Client: What chemical problem does this site on a helix-turn-helix transcriptional regulator from Eubacteriales pose?

Consultant: Its helices and loops mix aliphatic and aromatic patches with charged side chains and exposed backbone. A binder has to cover the greasy parts without leaving polar groups buried and unpaired. All structures and binding effects discussed here are computed, and none is measured.

Client: The target sequence is: MDKNILGKRIKKLREKNNLNQLEFSKILNISNTTLSQYEAGNRTPNDEIKEKVADYFNVSVDYLLGRTENSNSEAGYSRISNSLYVSNLPKEAIKQIEDYIEFVKQKYSSD

The starting minibinder, our first parent sequence, is: SDEERYERLKELARPVFEVMRERGALRRFALAFLGRKDPETARANLEKAAAIGAIGEAFLADPEFAREAFDEEERREIEELVELGREAERRLQ

Predicted starting complex, target first:
Amino acid sequence: MDKNILGKRIKKLREKNNLNQLEFSKILNISNTTLSQYEAGNRTPNDEIKEKVADYFNVSVDYLLGRTENSNSEAGYSRISNSLYVSNLPKEAIKQIEDYIEFVKQKYSSD
Amino acid sequence: SDEERYERLKELARPVFEVMRERGALRRFALAFLGRKDPETARANLEKAAAIGAIGEAFLADPEFAREAFDEEERREIEELVELGREAERRLQ
């Protein structure tokens, strides 16, 4: 069992995207040192950082944590739901915004 | 006027906007590094930025609703997210 699956997967995803630690730390709004510690397994990121990493690379938090080998994040979520990925936004709210967008398109789509 | 629809939209708008603000900031940085990403990550970030922009367009489509739901500075922030989404759409072509 690899004790640093999270840090290794962050590093692999970062390198696959041709990002150095300094660049990716800016994307995450953390210090370069902190990112280095996450990747080395010397510090564990909190839930917010895990969500931001998953969102940026379009993978699931479960993948980052080694709970699955499948990196795909698609879980039947809508385009809107995927763009607003956070754990505490209710699916009902997402559905209502999708309905509103469709209503606006109907109302203002005169051609 | 449809008062029930207005009240539902007001309740929805605030929490959705707060998430748009947070994810829009991430997307702005992501798009700055887009030329270095693998194609799947690049496309996903562009699609997410485009979706945020579409939500912003919907929020601003009715000026009366926009003024009731958001103050002037917040409406400016939404306009910036709309522009971000339009830029993302151009890159997806």
């Amino acid at each position: 069992m690899d004790k640093n699956i999270l840090g290794k997967r962050i590093k692999k995803l970062r390198e696959k995207n041709n990002l150095n630690q300094l660049e990716f730390s800016k994307i995450l709004n953390i210090s370069n040192t902190t990112l280095s510690q996450y990747e080395a397994g010397n510090r564990t990121p909190n839930d917010e950082i895990k969500e931001k990493v998953a969102d940026y690379f379009n993978v699931s938090v479960d993948y980052l944590l080694g709970r699955t080998e499948n990196s795909n994040s698609e879980a039947g979520y809508s385009r809107i739901s995927n763009s607003l990925y956070v754990s505490n936004l209710p699916k009902e709210a997402i559905k209502q915004i999708e309905d509103y967008i469709e209503f606006v398109k109907q109302k203002y789509s005169s051609d | 006027s449809d008062e029930e629809r207005y009240e539902r939209l007001k309740e929805l708008a605030r929490p959705v906007f707060e998430v748009m603000r947070e994810r829009g900031a991430l997307r702005r940085f992501a798009l700055a590094f887009l030329g270095r990403k693998d194609p799947e990550t690049a496309r996903a970030n562009l699609e997410k930025a485009a979706a945020i922009g579409a939500i912003g367009e919907a929020f601003l489509a009715d000026p009366e609703f926009a003024r009731e739901a958001f103050d002037e500075e917040e409406r400016r922030e939404i306009e910036e997210l709309v522009e971000l989404g339009r830029e993302a759409e151009r890159r997806l072509q």

What happens with N45->M and I52->L in the binder's second helix?

Consultant: This candidate ranks far lower. Binder N45 hydrogen-bonds to the backbone of target Y56, while I52 only grazes target S83. The candidate has no reliable modelled placement. Methionine cannot replace the amide's hydrogen bond, which may matter, but the pairing prevents assigning blame.

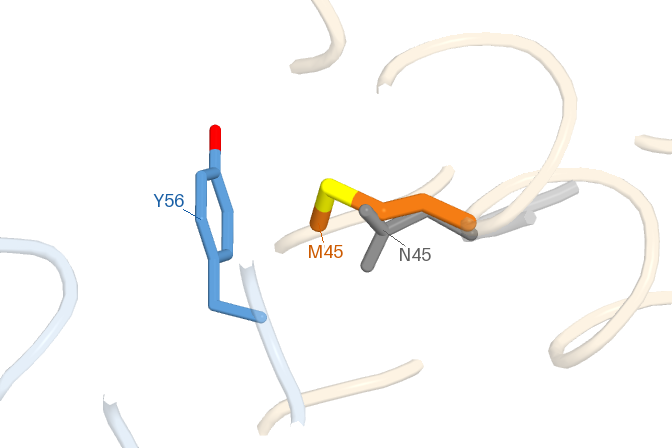
N45->M near target Y56, with the candidate overlaid on the parent's pose, the old side chain gray, the new one orange and target residues blue. Here and below, any dashes link polar atoms that lie close in one sampled model; the text follows the consensus of the predictions, so the two can differ.

Client: And N45->M with T41->Y, a turn earlier in that helix?

Consultant: The pair is predicted to be severely deleterious. Binder T41 hydrogen-bonds to target N17 and rests against N17, Y56 and F57. Tyrosine might crowd that spot, but the binding geometry is now uncertain, and the change at 45 could account for the result by itself.

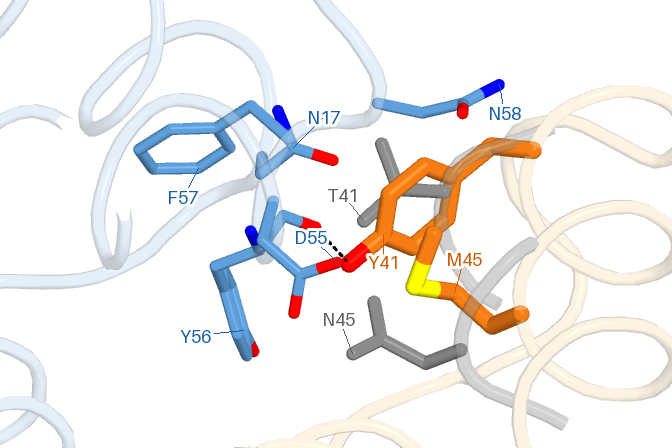
T41->Y and N45->M beside target N17, D55, Y56, F57 and N58.

Client: What about L12->F and F29->M in the first helix?

Consultant: Together they are predicted to be highly damaging. Binder L12 lies against target A93, Q96 and I97, and F29 against target I27. No dependable complex emerges afterward. Both replacements remain hydrophobic, so shape may be the issue at either position.

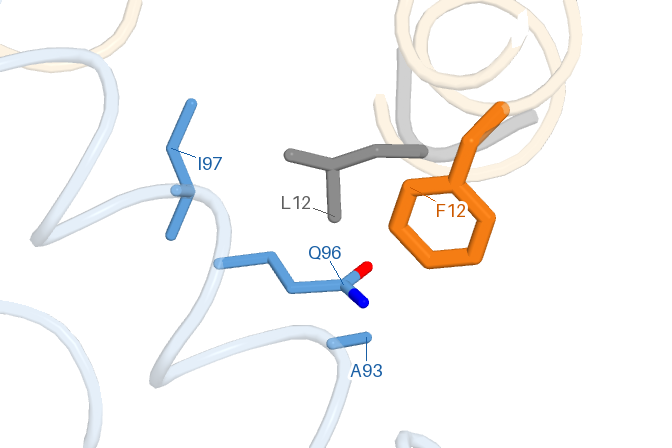
L12->F overlaid on the parent's pose, near target A93, Q96 and I97.

Client: How do I55->T and D62->I fare?

Consultant: They rank far below the parent sequence. Binder I55, in the second helix, nestles among target I80, L84, I97 and I101, whereas loop residue D62 just brushes target Y100 and Y108. With the placement now unresolved, I can only infer that a smaller, polar threonine suits that oily cluster poorly; D62->I may also contribute.

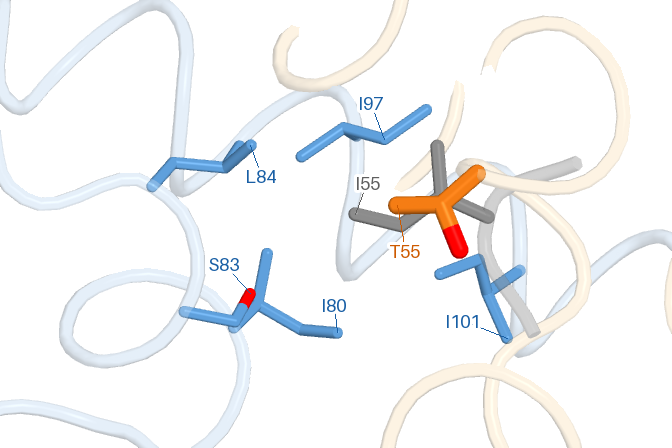
I55->T overlaid on the parent's pose, among target I80, S83, L84, I97 and I101.

Client: Suppose we combine A61->T with D62->M.

Consultant: That is predicted to be damaging, though less drastically. Binder A61, at the end of the second helix, touches target Y108. Branched threonine may fit the helix less well, or the loop may miss its aspartate, but there are no trustworthy new contacts to settle it.

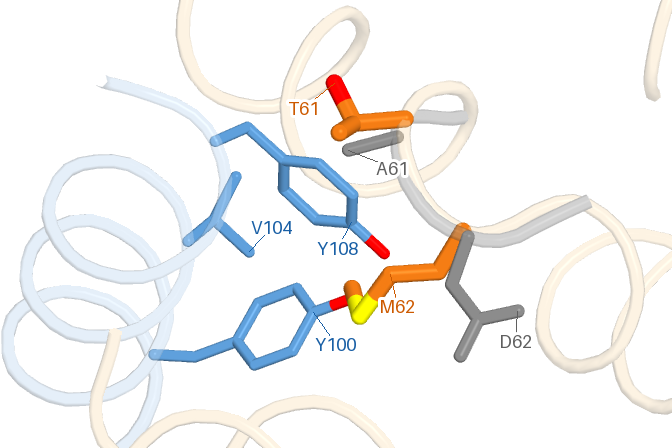
A61->T and D62->M overlaid on the parent's pose, near target Y100, V104 and Y108.

Client: What does N45->P do alone?

Consultant: The candidate ranks far lower, with no well-defined binding arrangement. Proline cannot donate the hydrogen bond to the target's Y56 backbone, and it tends to distort helices. The missing amide is shared with the methionine candidates, which suggests that it matters.

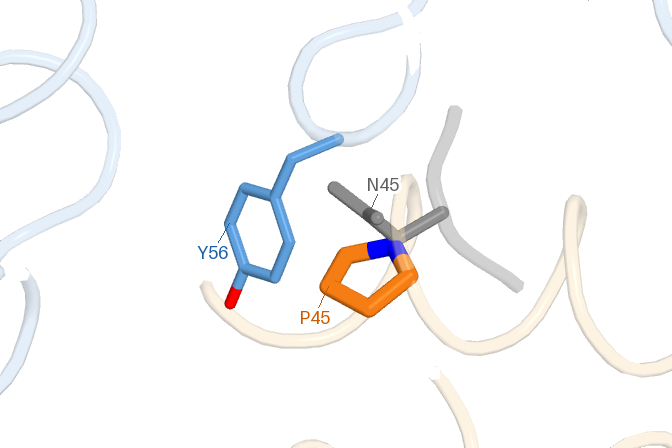
N45->P beside target Y56.

Client: And A54->E in the second helix?

Consultant: This substitution is predicted to be beneficial. Binder A54 scarcely reaches target R79. Glutamate forms salt bridges with target R79 and K105 and lays its carbon stem against I80 and I101, plausibly satisfying both the charged rim and the hydrophobic patch. Elsewhere, binder K37 gains a hydrogen bond to target Y56, while V19 and T41 lose some packing. This candidate becomes the parent sequence.

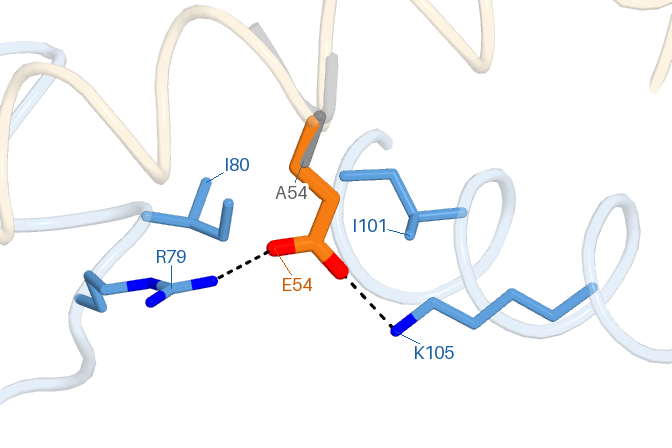
A54->E among target R79, I80, I101 and K105.

Client: On that parent, what about N45->P with A50->I?

Consultant: The predicted effect is strongly deleterious. Binder P45 leans on target Y56, but the hydrogen bond to its backbone is gone. Nearby I50 makes only glancing contact with target R79, as alanine does. Packing at 45 seems a poor replacement for polar recognition, although proline's helix strain is another explanation.

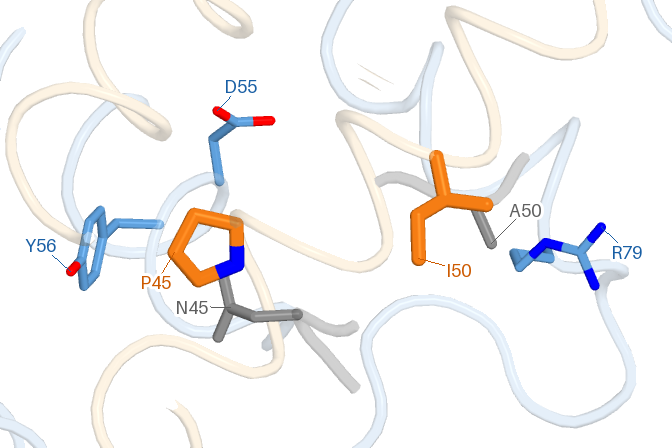
N45->P and A50->I near target D55, Y56 and R79.

Client: What follows from K37->L and T41->V?

Consultant: This candidate ranks far higher. In the binder's loop, K37 touches and hydrogen-bonds to target Y56; leucine rests against target N17 instead. In this parent, T41 packs against target F57, and the similarly sized valine reaches both F57 and N17. Nonpolar groups may be easier to bury here, though neither substitution can claim the gain alone. Both join E54 in the new parent sequence.

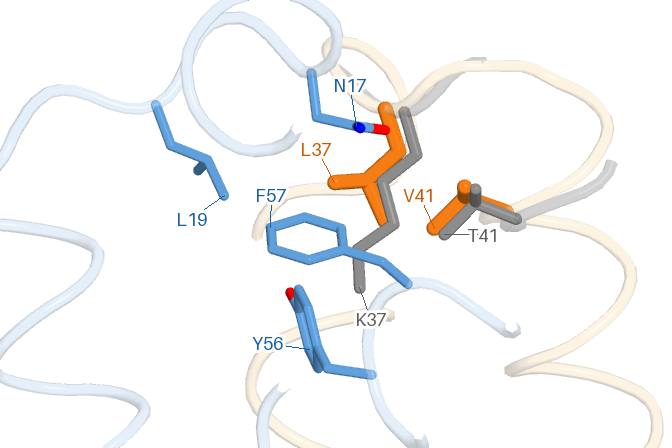
K37->L and T41->V near target N17, L19, Y56 and F57.

Client: How does P15->R in the first helix compare?

Consultant: It is predicted to be neutral. Binder P15 skims target L89, and arginine skims N88 and L89 without finding a salt bridge. Some packing shifts elsewhere, but the position appears peripheral. The parent sequence keeps proline.

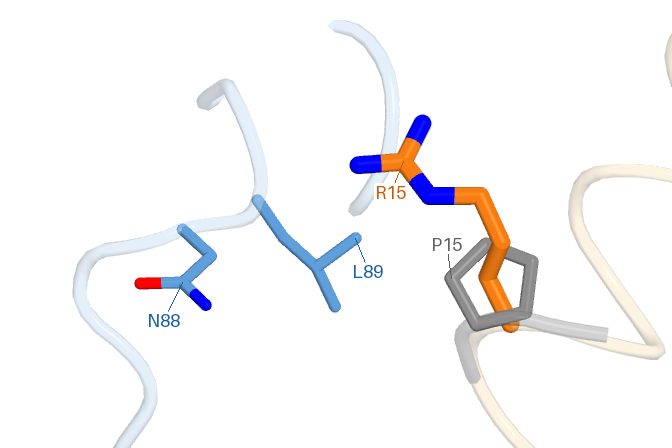
P15->R near target N88 and L89.

Client: And F59->L in the second helix?

Consultant: The candidate ranks far lower. Binder F59 sits against target I97, and with leucine the complex is no longer modelled convincingly. Hydrophobicity alone appears insufficient: the larger, flat ring may fill space at the interface or support the binder's own core.

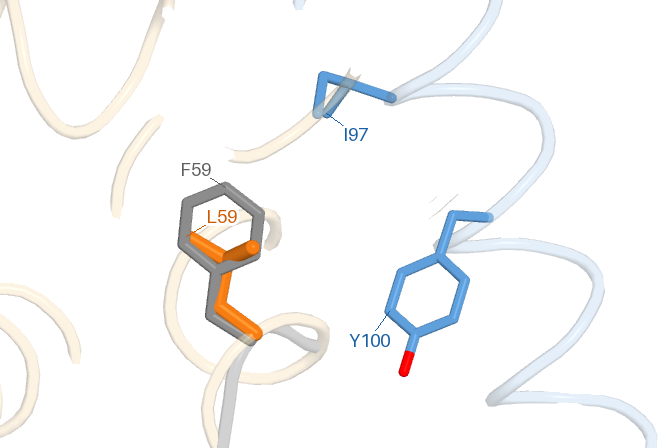
F59->L overlaid on the parent's pose, near target I97 and Y100.

Client: What about R36->K, at the end of the first helix?

Consultant: It is predicted to be tolerated, with no clear gain. Like arginine, the binder's lysine forms a salt bridge with target E23 and keeps the packing and backbone hydrogen bonding with N18. Either long, positive side chain seems adequate. R36 stays.

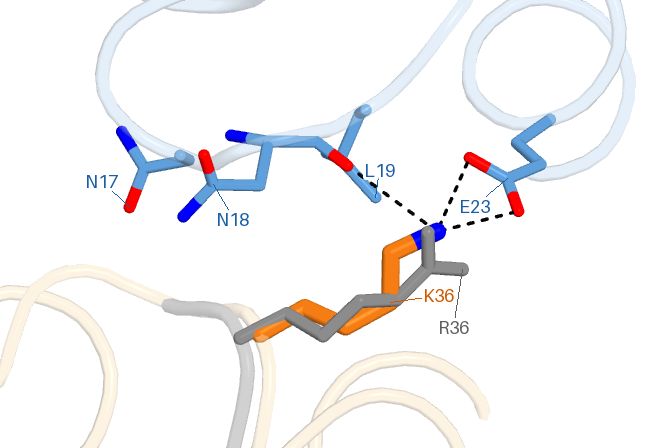
R36->K beside target N17, N18, L19 and E23.

Client: And F33->M, a turn earlier?

Consultant: The ranking is essentially unchanged. Binder F33 covers target L19, E23 and I27; methionine gives up E23 but keeps the aliphatic partners. That suggests this patch needs hydrophobic cover more than a ring. The substitution is not carried forward.

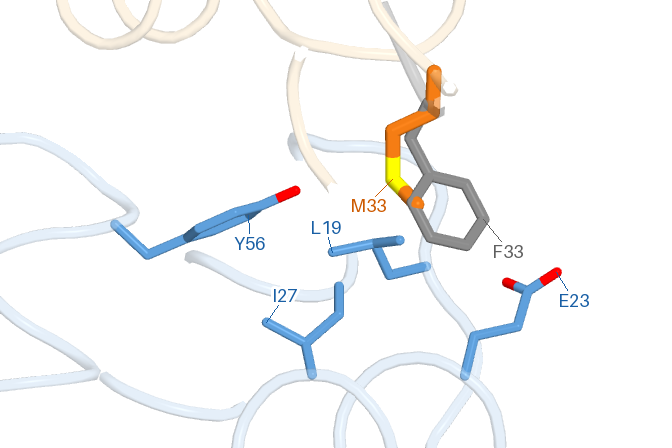
F33->M near target L19, E23, I27 and Y56.

Client: How do R5->K and D38->M fare together?

Consultant: They are predicted to be very damaging. Binder R5, early in the first helix, lies against target Y100 and F103, while lysine makes no lasting contact. Loop residue D38 hydrogen-bonds through its backbone to target N17; methionine merely brushes K16 and N17, and binder R36 also loses a backbone hydrogen bond to target N18. The loop may have shifted, but either substitution could be responsible.

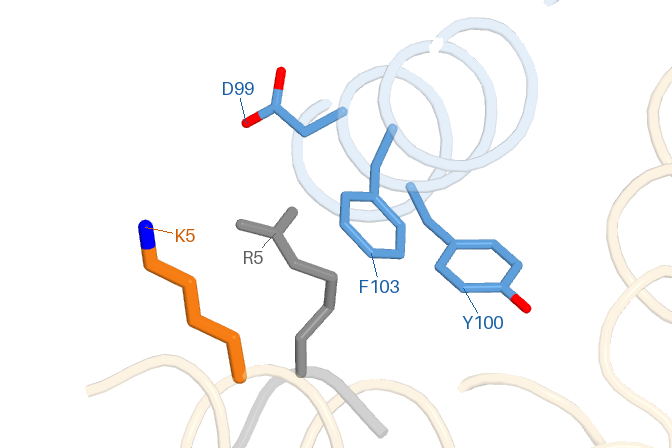
R5->K near target D99, Y100 and F103.

Client: What does L9->M do in the first helix?

Consultant: Its predicted effect is neutral. Binder L9 meets target Y100, and methionine reaches I97 too. Binder Y6 also picks up target Y100, F103 and K107. The added contacts do not explain the flat outcome, and L9 remains.

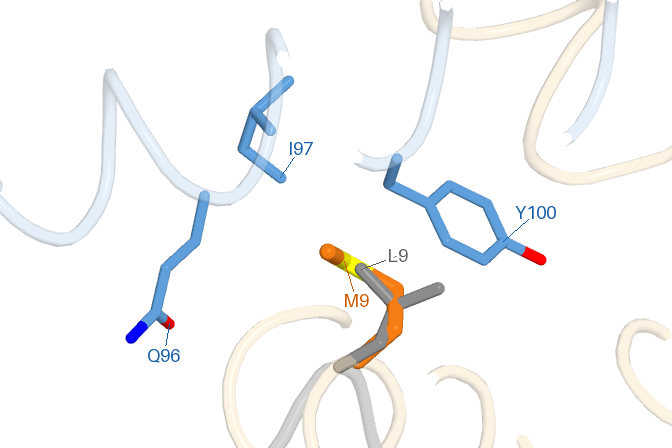
L9->M near target Q96, I97 and Y100.

Client: And V82->I in the fourth helix?

Consultant: It ranks level with the parent sequence, which is retained. Neither side chain at binder position 82 has a persistent target contact, so an extra carbon presumably changes little.

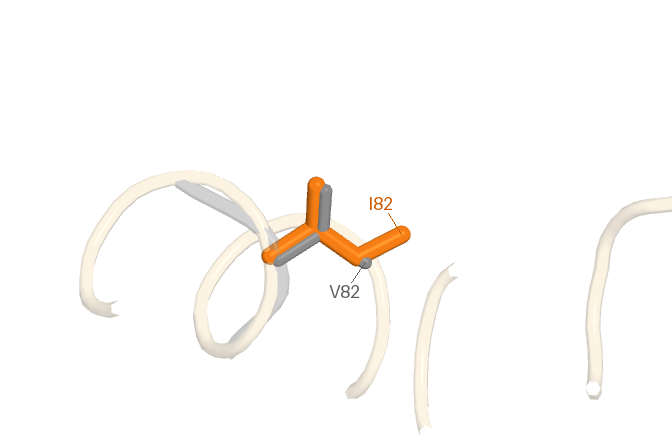
V82->I, with no target residue close enough to be drawn.

Client: What about I52->Y in the second helix?

Consultant: The substitution is predicted to be tolerated, without an advantage. Binder I52 hardly meets target S83, whereas tyrosine packs against it and hydrogen-bonds to its backbone. The cost of desolvating those polar groups may offset the new bond. The parent sequence keeps I52.

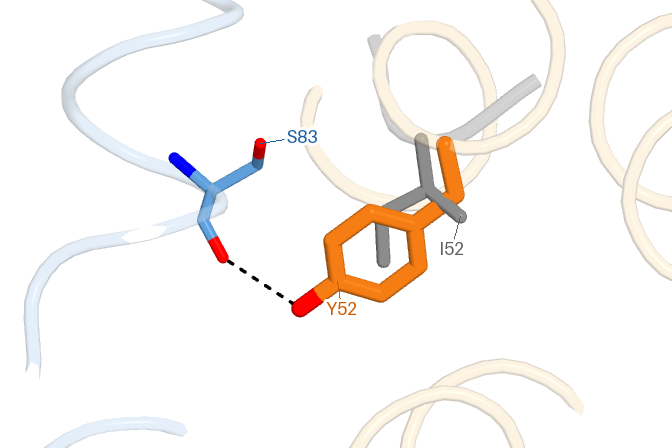
I52->Y beside target S83.

Client: Which design ranks highest overall?

Consultant: The one carrying A54->E, K37->L and T41->V, which ranks far above the start and has a confidently modelled interface. Its sequence is: SDEERYERLKELARPVFEVMRERGALRRFALAFLGRLDPEVARANLEKAAAIGEIGEAFLADPEFAREAFDEEERREIEELVELGREAERRLQ

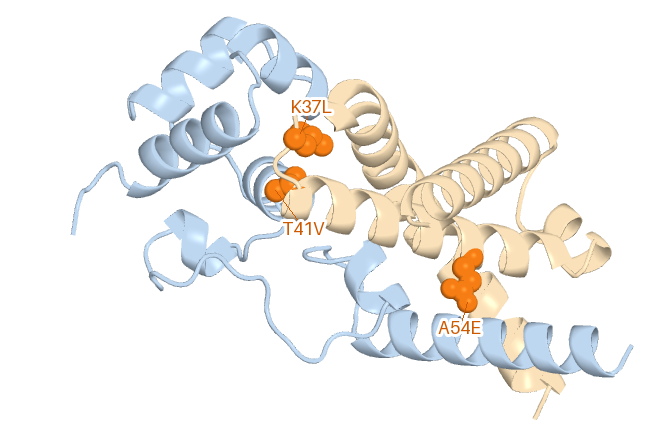
The whole final complex, with the target pale blue, the binder pale orange and side chains that differ from the start shown as orange spheres.

Client: So what does this target want from a binder?

Consultant: The predictions favor hydrophobic cover bordered by well-placed polar groups. Binder I55 fills the patch formed by target I80, L84, I97 and I101, with aromatic F59 against I97 and L12 against A93 and Q96. Binder 33 can be phenylalanine or methionine over target L19 and I27, and 9 can be leucine or methionine against Y100. Leucine at 37 and valine at 41 are favored as a pair near target N17 and F57.

Among the polar positions, the predictions favor binder N45 facing the target's Y56 backbone, glutamate at 54 near target K105 and R79, and a positive residue at 36 opposite target E23. Binder R23, R27 and K48 pair with target D55 in the model, though no candidate tests them.

The clearest substitutions to avoid are proline at 45 and leucine at 59. Methionine at 45, threonine at 55 and the changes at 5, 12, 29, 38, 61 and 62 warrant caution, but their evidence comes only from pairs. Extra contacts, as at 9 and 52, do not by themselves improve predicted binding.